# Reshaping a nanobody against a GNAT acetyltransferase

The target is an acetyltransferase (GNAT) family protein from Allokutzneria.

Target sequence: MGGVQNGVRLRYMTEAEYESFRRRAVADYAAFNVEAGNWDAEGAPERAAAEQEKLLPHGIATPGHHLFTARDGDTVVGTLWIAERGEGTGRFAYIYEIHVAESLRGKGYGEAIMRAAEGEADALGVDTIKLNVHAHNAAARSLYTKLGYGEATILMTKRLT

Starting nanobody, numbered sequentially along the chain: QVKLQESGGGLVQPGGSLRLSCASSVPTSSIHFMGWYRQAPGKQRELVAGIYSSGSIYYADSVKGRFTISRDDAKNTVFLQMNSLTTEDTAVYYCNALSNDTDSATRYWGQGTQVTVSS

The two are predicted to dock like this:
Amino acid sequence: MGGVQNGVRLRYMTEAEYESFRRRAVADYAAFNVEAGNWDAEGAPERAAAEQEKLLPHGIATPGHHLFTARDGDTVVGTLWIAERGEGTGRFAYIYEIHVAESLRGKGYGEAIMRAAEGEADALGVDTIKLNVHAHNAAARSLYTKLGYGEATILMTKRLT
Amino acid sequence: QVKLQESGGGLVQPGGSLRLSCASSVPTSSIHFMGWYRQAPGKQRELVAGIYSSGSIYYADSVKGRFTISRDDAKNTVFLQMNSLTTEDTAVYYCNALSNDTDSATRYWGQGTQVTVSS
């Protein structure tokens, strides 16, 4: 597959692009956990940075982690962070993050990046992609269902009283 | 399209040294990442050392202090100097390149070179 479907191509991040991605991803992860009620706002950015450091201890050079910009022609429209997990015949690709530039949302780029991620999984020699999505993220869940993703596990919660 | 040619493998006694070379058919300064993986019989292929176009370098913990990766852009070649070899270093060593050369991210592999460490 030489051509780009829907005009999106993946390219390996430069060091500068990685640093920009890292700052945004840390901020988004912190905000997500505060909004979800998992973390207090105080100290959240530092906690998020520490957790990302555990996942990417060598930054862009971390084995098994693949970090891309997504482009439509010359325009960077988003990023993809996908990793290899599991062993042997149980290897799979795990999507840690798909990001679409805010000004470019609602134009089909989320779907285009997801399809490119499937191509990356194929290039890695795996036949399974996994991801987590928050229950309230209806747009993302709808997209994944449209693309043929099924639910593997569901974390159920109930607050007592 | 990137073609990779490894050389420098062979048989060596414990404590000895070998130097692996990986020649690239395109300028190494244009390749996002070049590195060495190894695969011992019955084991998964593992990243041993790598160098990014920026000059950033990675070493696996098992080889730190013993192996040195370097890049000579005038020769379009990446080298792996392997010192203080042990029998646990016995494997097929593969050169790997990650490139944006097709305007899309692409992976390339060499054919591999055998390194055998035995007394």

Every structure and binding effect described here is a computed prediction, not a measurement.

## Around target Y12 and E15

Q: What do H32→D, Y52→N and T102→A do to the starting nanobody?

A: They bring a large predicted loss, and the variant cannot be placed reliably on the target. Originally, binder H32 in CDR1 rests against target Y12. Binder Y52 in CDR2 lies on target I60 and A61 and hydrogen-bonds to the I60 backbone, while T102 in CDR3 has no steady partner. Trading two rings for short polar side chains plausibly removes useful packing, though the blame cannot be divided among the swaps.

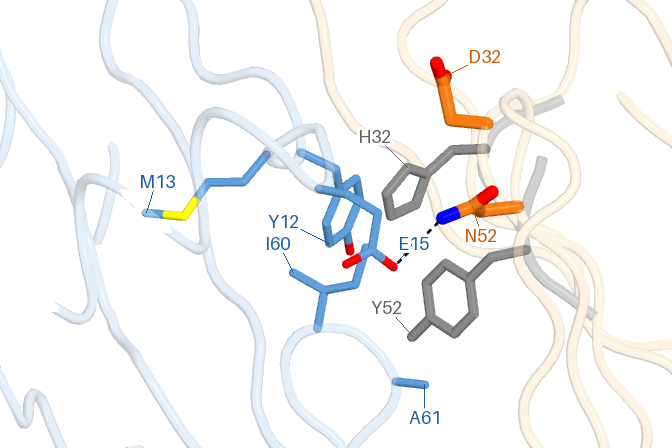
Y52→N and H32→D near target Y12, M13, E15, I60 and A61, with old side chains in gray, new ones in orange and target residues in blue. Throughout, dashed lines are the polar contacts of just the one model drawn; the description keeps to bonds found in a majority of the models.

Q: How does the starting design take S54→N with N100→M?

A: It falls far behind in the prediction, with no dependable docking arrangement. Binder S54 in CDR2 normally hydrogen-bonds to target E15. Binder N100 in CDR3 sits against target R11 and Y12 and bonds to the Y12 backbone. Methionine lacks the amide suited to that bond, and asparagine at 54 may not match the geometry of a small hydroxyl. The starting sequence remains the working design.

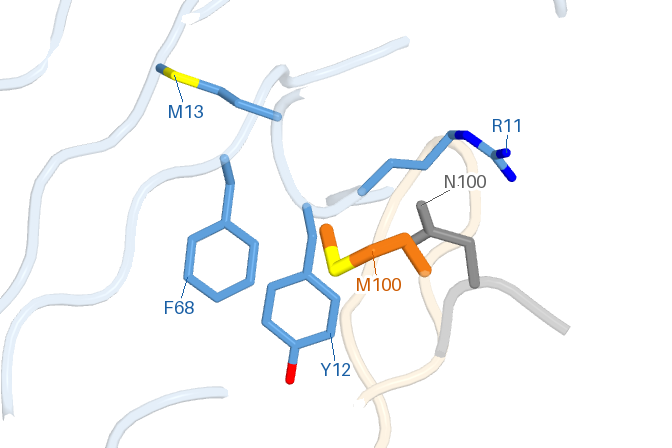
N100→M, with the variant laid onto the earlier design's pose, beside target R11, Y12, M13 and F68.

## CDR1, CDR3 and the target's R9 strand

Q: What follows from three CDR3 swaps, D101→T, D103→T and T106→R?

A: The modelled interface improves, and this becomes the working design. Binder T101 gains a hydrogen bond from its backbone to target R11, where D101 had no lasting contact. T103 only grazes target R9, which D103 leaned on, and R106 brushes target Y12 as lightly as T106 did.

The whole pose also shifts. Binder H32 moves from target Y12 to T14, binder F33 meets target A61, and framework Y37 bonds to the A61 backbone. In exchange, binder L47 leaves target P63, and binder Y52 gives up its bond to the I60 backbone. The benefit may come from this reseating, and no single swap can claim it.

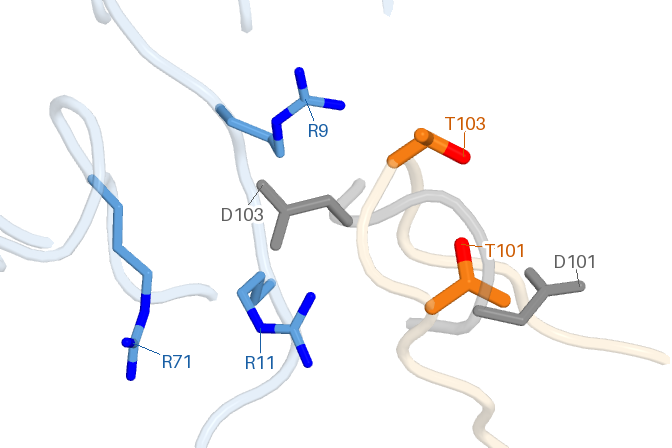
D103→T and D101→T, shown with target R9, R11 and R71.

Q: What about S30→T in CDR1 and S99→L in CDR3?

A: The result is expected to be a stronger binder, and both swaps are carried forward. Their own contacts do not explain why: position 30 has no steady partner before or after, and position 99 still only skims target Y12.

Elsewhere, binder R106 gains a salt bridge to target E120, and binder R107 adds backbone-mediated hydrogen bonds with target Y12 and T62. Binder Y58 loosens from target H58. The swaps may act indirectly, by adjusting how the loops sit.

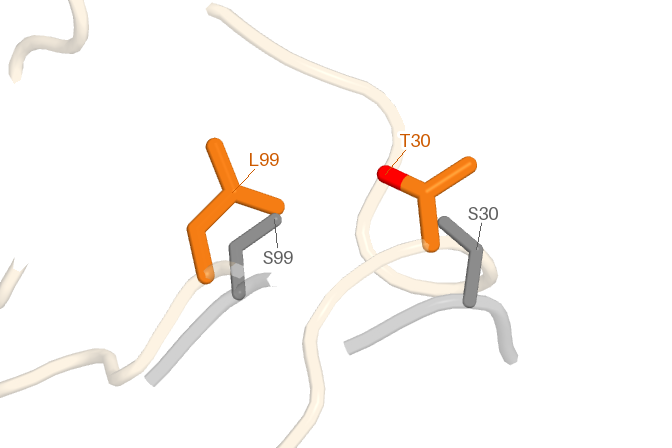
S99→L and S30→T, with no target residue close enough to be drawn.

Q: Where do F33→L and S104→D take the design?

A: To a large predicted loss, so neither is kept. Binder L33 still touches target A61, as the phenylalanine did. Position 104 goes from a faint contact with target L10 to lying against target M1. Meanwhile binder L98 loses target I60, binder A105 loses its packing with target R11, and the R106 salt bridge to target E120 disappears. This suggests a disturbed CDR3, whether from the new charge or from the smaller side chain in CDR1.

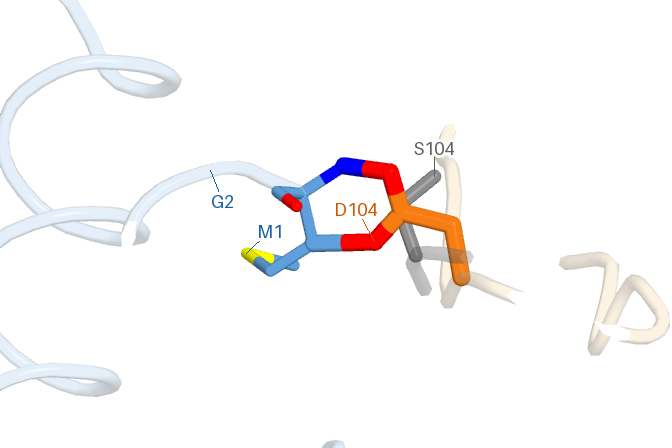
S104→D, shown with target M1 and G2.

## Target I60 and the E120 helix

Q: How does the combination of Y52→Q, T103→W and R106→F fare?

A: The modelled interface deteriorates sharply, and no trustworthy pose emerges. In the working design, binder Y52 lies against target E15 and I60, T103 just reaches target R9, and R106 pairs with target E120 while touching A123. The variant removes a ring from the first site, adds great bulk at the second and deletes the charge at the third. Any of these could matter, and all are dropped.

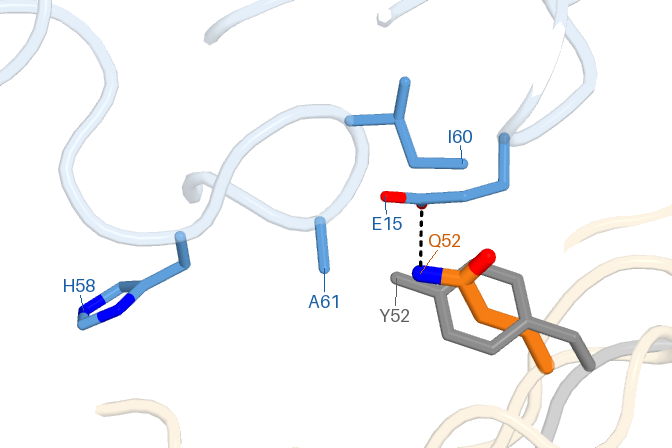
Y52→Q, shown with target E15, H58, I60 and A61.

Q: What happens with two lysines, H32→K and R106→K?

A: This variant is expected to be a much weaker binder, and its position on the target is unresolved. Binder H32 had been bonding to the backbone of target M13 and resting on T14, a fit that a long, flexible lysine may not reproduce. Lysine at 106 keeps the charge facing target E120 but lacks arginine's broad, flat tip. Preserving that charge does not rescue the pair, and the working design stands.

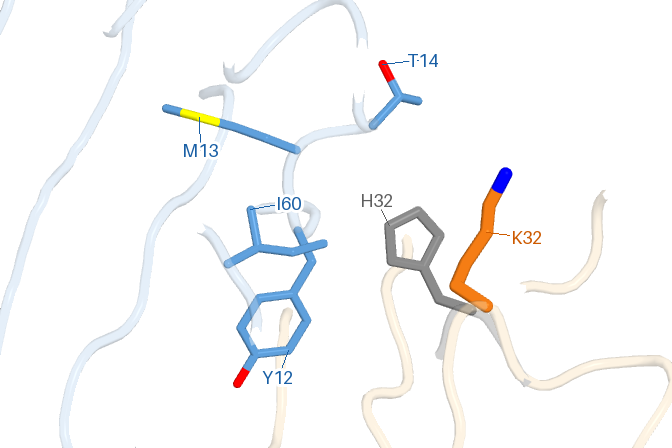
H32→K, with the variant laid onto the earlier design's pose, near target Y12, M13, T14 and I60.

Q: What is the effect of Y52→W together with N100→D?

A: The pair comes out behind in the prediction and is set aside, although both positions keep their contacts. Binder W52 still covers target E15 and I60. Binder D100 still sits against target R11 and Y12 and bonds to the Y12 backbone, as its resemblance to asparagine would suggest.

Nearby, binder H32 gains contact with target Y12, but binder L98 loses target I60 and binder A105 loses target R11. The larger ring or the added charge may nudge these neighbours out of place.

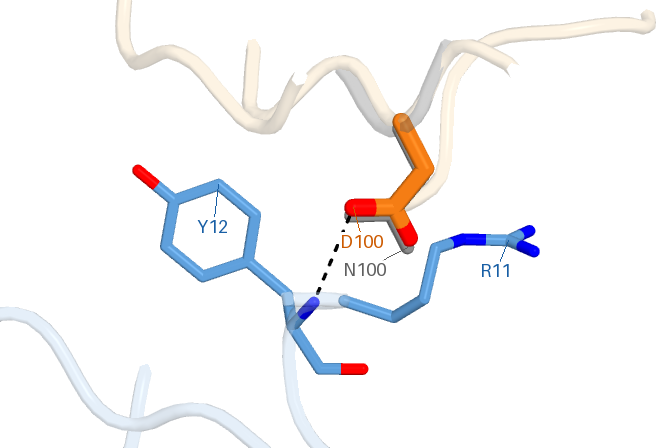
N100→D, shown with target R11 and Y12.

## CDR3 from L98 to R107

Q: What comes of L98→I and N100→G?

A: A large predicted loss, with no convincing placement of the nanobody. In the working design, binder L98 spans target Y12 and I60, and N100 holds onto target R11 and Y12. Isoleucine is just as hydrophobic as leucine but branches closer to the backbone, while glycine removes the side chain and makes the loop more flexible. Both could weaken the grip around target Y12, and neither is adopted.

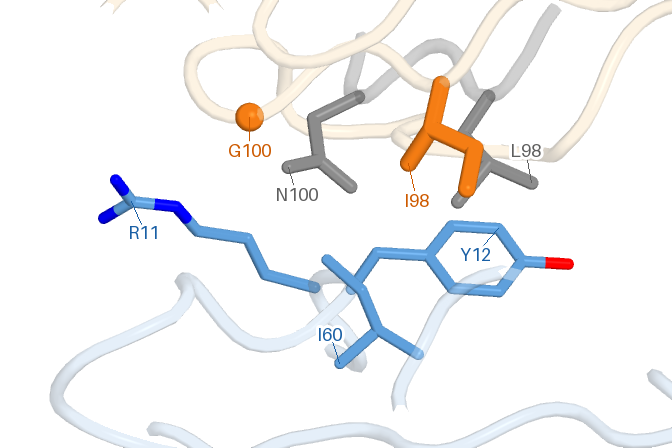
L98→I and N100→G, shown with target R11, Y12 and I60.

Q: And L98→F, paired with T102→V?

A: This also lands far behind in the prediction, without a settled pose. Phenylalanine may be too bulky for the space binder L98 fills by target Y12 and I60. Binder T102 bonds to target R9 through its backbone, which valine could do in principle, though losing the hydroxyl might alter the loop. Rounds 9 and 10 hint that leucine's shape matters at 98, but each includes a second swap. The working design is unchanged.

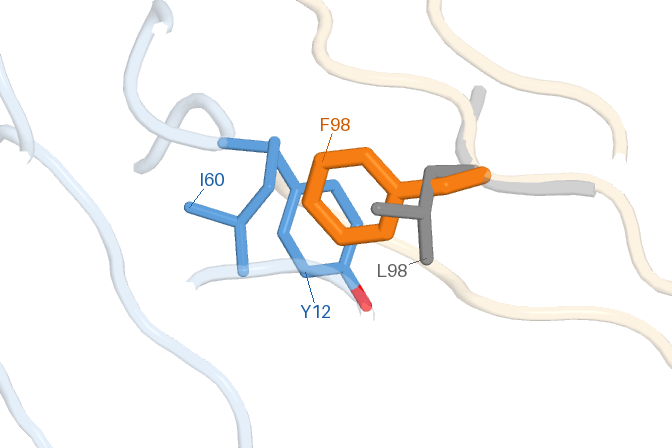
L98→F, with the variant laid onto the earlier design's pose, beside target Y12 and I60.

Q: How do S104→T and R106→L change things?

A: A much weaker binder is expected, and the docking becomes uncertain, so both are discarded. Binder S104 makes only glancing contact with target L10, yet a branched threonine could constrain the loop. Leucine at 106 might still touch target A123, but it cannot pair with target E120 as the arginine does.

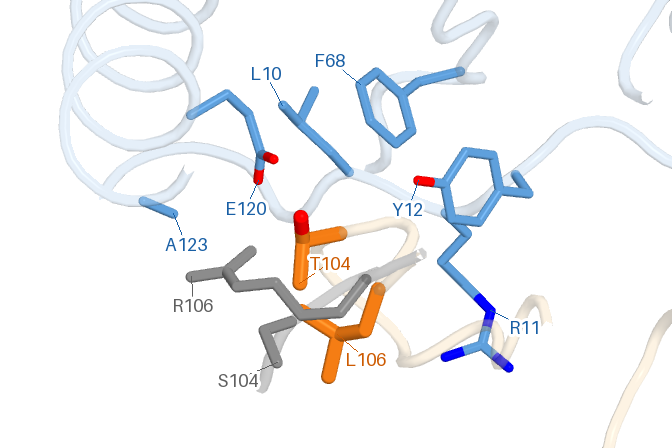
R106→L and S104→T, with the variant laid onto the earlier design's pose, among target L10, R11, Y12, F68, E120 and A123.

Q: What if the neighbouring arginines change together, R106→F and R107→F?

A: The modelled interface deteriorates greatly, and the arginines stay. Binder F106 touches target M1 instead of E120 and A123. Binder F107 retains packing against target H66 but loses the hydrogen bonds R107 made with target Y12, I60 and T62. Further away, binder S54 releases target E15 and binder W109 leaves target P63. Plain hydrocarbon rings seem a poor match for a patch offering a carboxylate and polar backbone groups.

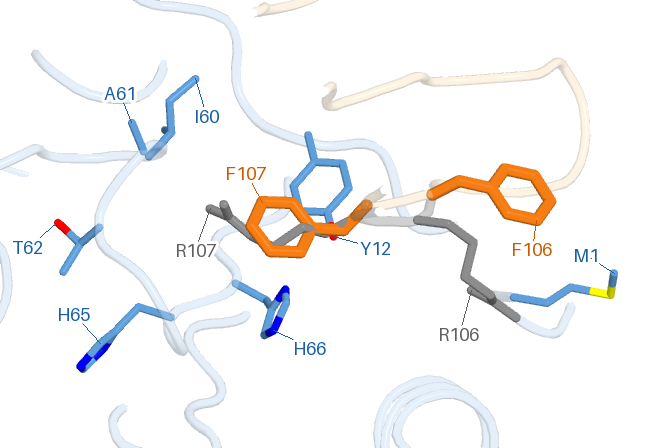
R107→F and R106→F, shown with target M1, Y12, I60, A61, T62, H65 and H66.

## CDR2, CDR3 and the target's H58 to H66 stretch

Q: What do Y52→F and Y58→I do in CDR2?

A: They yield a predicted gain and join the working design. Binder F52 keeps the tyrosine's contacts with target E15 and I60. The hydroxyl may have become dispensable when its hydrogen bond vanished in round 3. Binder I58 settles against target H58, which Y58 scarcely reached.

Binder L47 also gains target A61, binder A105 forms a backbone-to-backbone bond with target L10, and binder R107 now bonds to target Y12 through its side chain instead of its backbone. Binder L98 loses target I60, and R106 loses its salt bridge to target E120, so neither contact appears essential. A snugger CDR2 is a plausible explanation, with credit belonging to the pair.

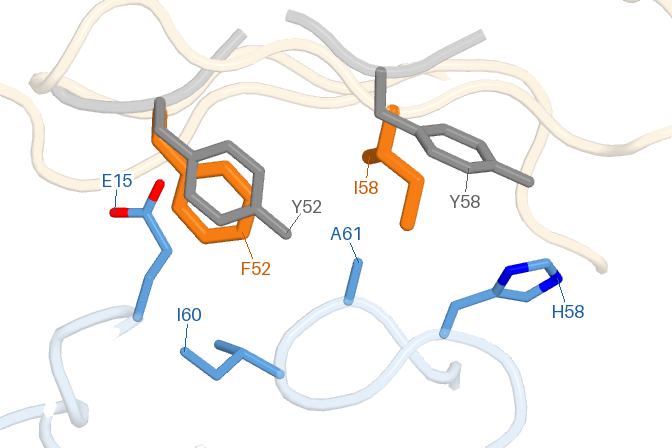
Y52→F and Y58→I, shown with target E15, H58, I60 and A61.

Q: How does this working design respond to S54→N and N100→W?

A: With a large predicted loss and no reliable pose, so it stays as it is. As in round 2, the swaps threaten both the bond from binder S54 to target E15 and the bond from binder N100 to the target Y12 backbone. Tryptophan may simply be too big beside target R11 and Y12, but S54→N, shared by both rounds, could equally be responsible.

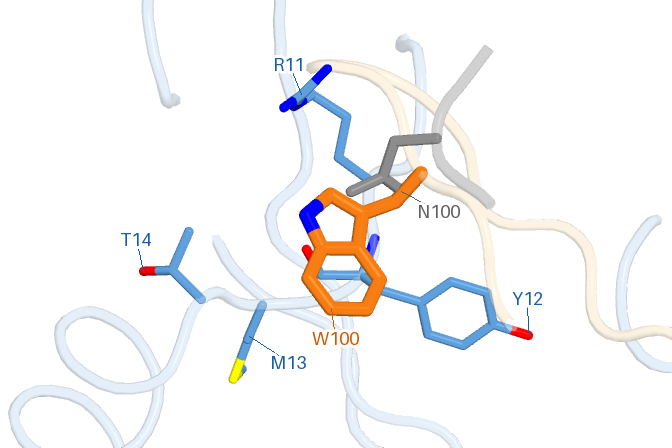
N100→W, with the variant laid onto the earlier design's pose, near target R11, Y12, M13 and T14.

Q: What results from T101→Q, T103→Q and R107→W?

A: The variant comes out far behind in the prediction and is not kept. The glutamines lose the light contacts that binder T101 and T103 had with target R11 and R9. Binder W107 spreads across target A61, T62, P63, G64 and H66 and bonds to the H65 backbone, but it forfeits the arginine's hydrogen bonds to target Y12 and H66 and its salt bridge to E120.

Binder L47, I58 and A105 also lose their holds on target A61, H58 and L10, respectively. Broad contact by one residue apparently does not make up for a disrupted network.

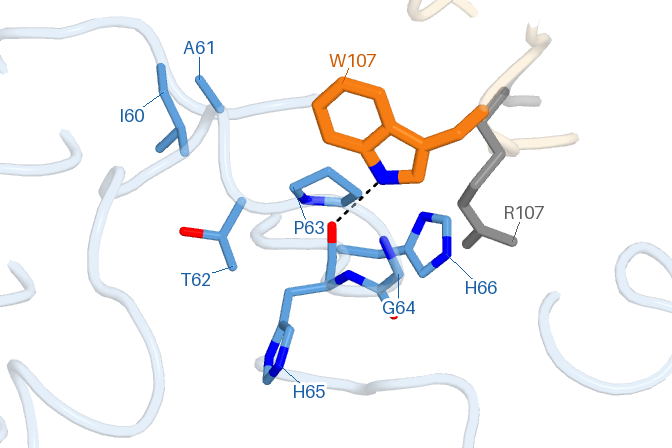
R107→W, with the old binder laid onto the new pose, among target I60, A61, T62, P63, G64, H65 and H66.

## What this target wants from a binder

The best design overall comes from round 13 and carries S30→T, Y52→F, Y58→I, S99→L, D101→T, D103→T and T106→R. It is expected to be a much stronger binder than the start, and its interface is modelled with confidence.

Final sequence: QVKLQESGGGLVQPGGSLRLSCASSVPTSTIHFMGWYRQAPGKQRELVAGIFSSGSIIYADSVKGRFTISRDDAKNTVFLQMNSLTTEDTAVYYCNALLNTTTSARRYWGQGTQVTVSS

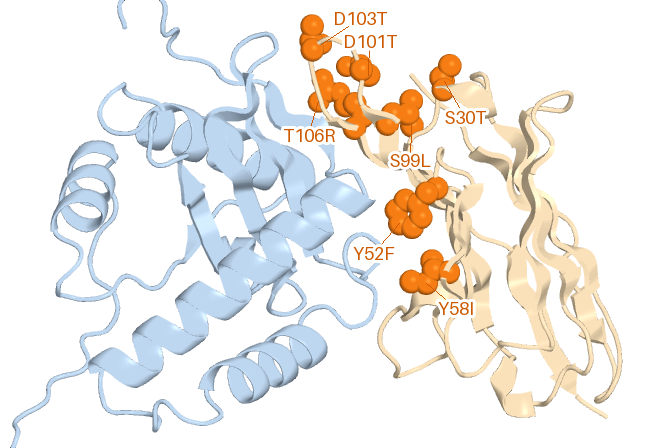
The whole final complex, with the target in pale blue, the binder in pale orange and side chains that differ from the start as orange spheres.

The predictions favor a CDR3 that follows the target strand from R9 to Y12. Binder T102 and A105 bond to it through their backbones, with the small A105 also tucked against target R11, Y12 and F68. Leucine suits 98, and a short polar side chain, preferably asparagine, suits 100. Arginine at 107 links target Y12, H66 and E120. Arginine is also favored at 106, although its own salt bridge does not persist.

In CDR2, the favored combination is phenylalanine at 52 against target E15 and I60, isoleucine at 58 against target H58, and serines at 54 and 56 offering hydroxyls to target E15. In CDR1, H32 meets target M13 and T14. Binder F33 and framework Y37 and L47 gather around target A61, while framework Q44 bonds to target E87.

The predictions argue against polar amides at 52, glycine or bulky residues at 100, and hydrophobic replacements for the arginines at 106 and 107. Variants that change H32, L98, S54 or S104 also fare poorly. Because every round combines swaps, these are preferences inferred from combinations, and each would need a single-swap test to stand alone.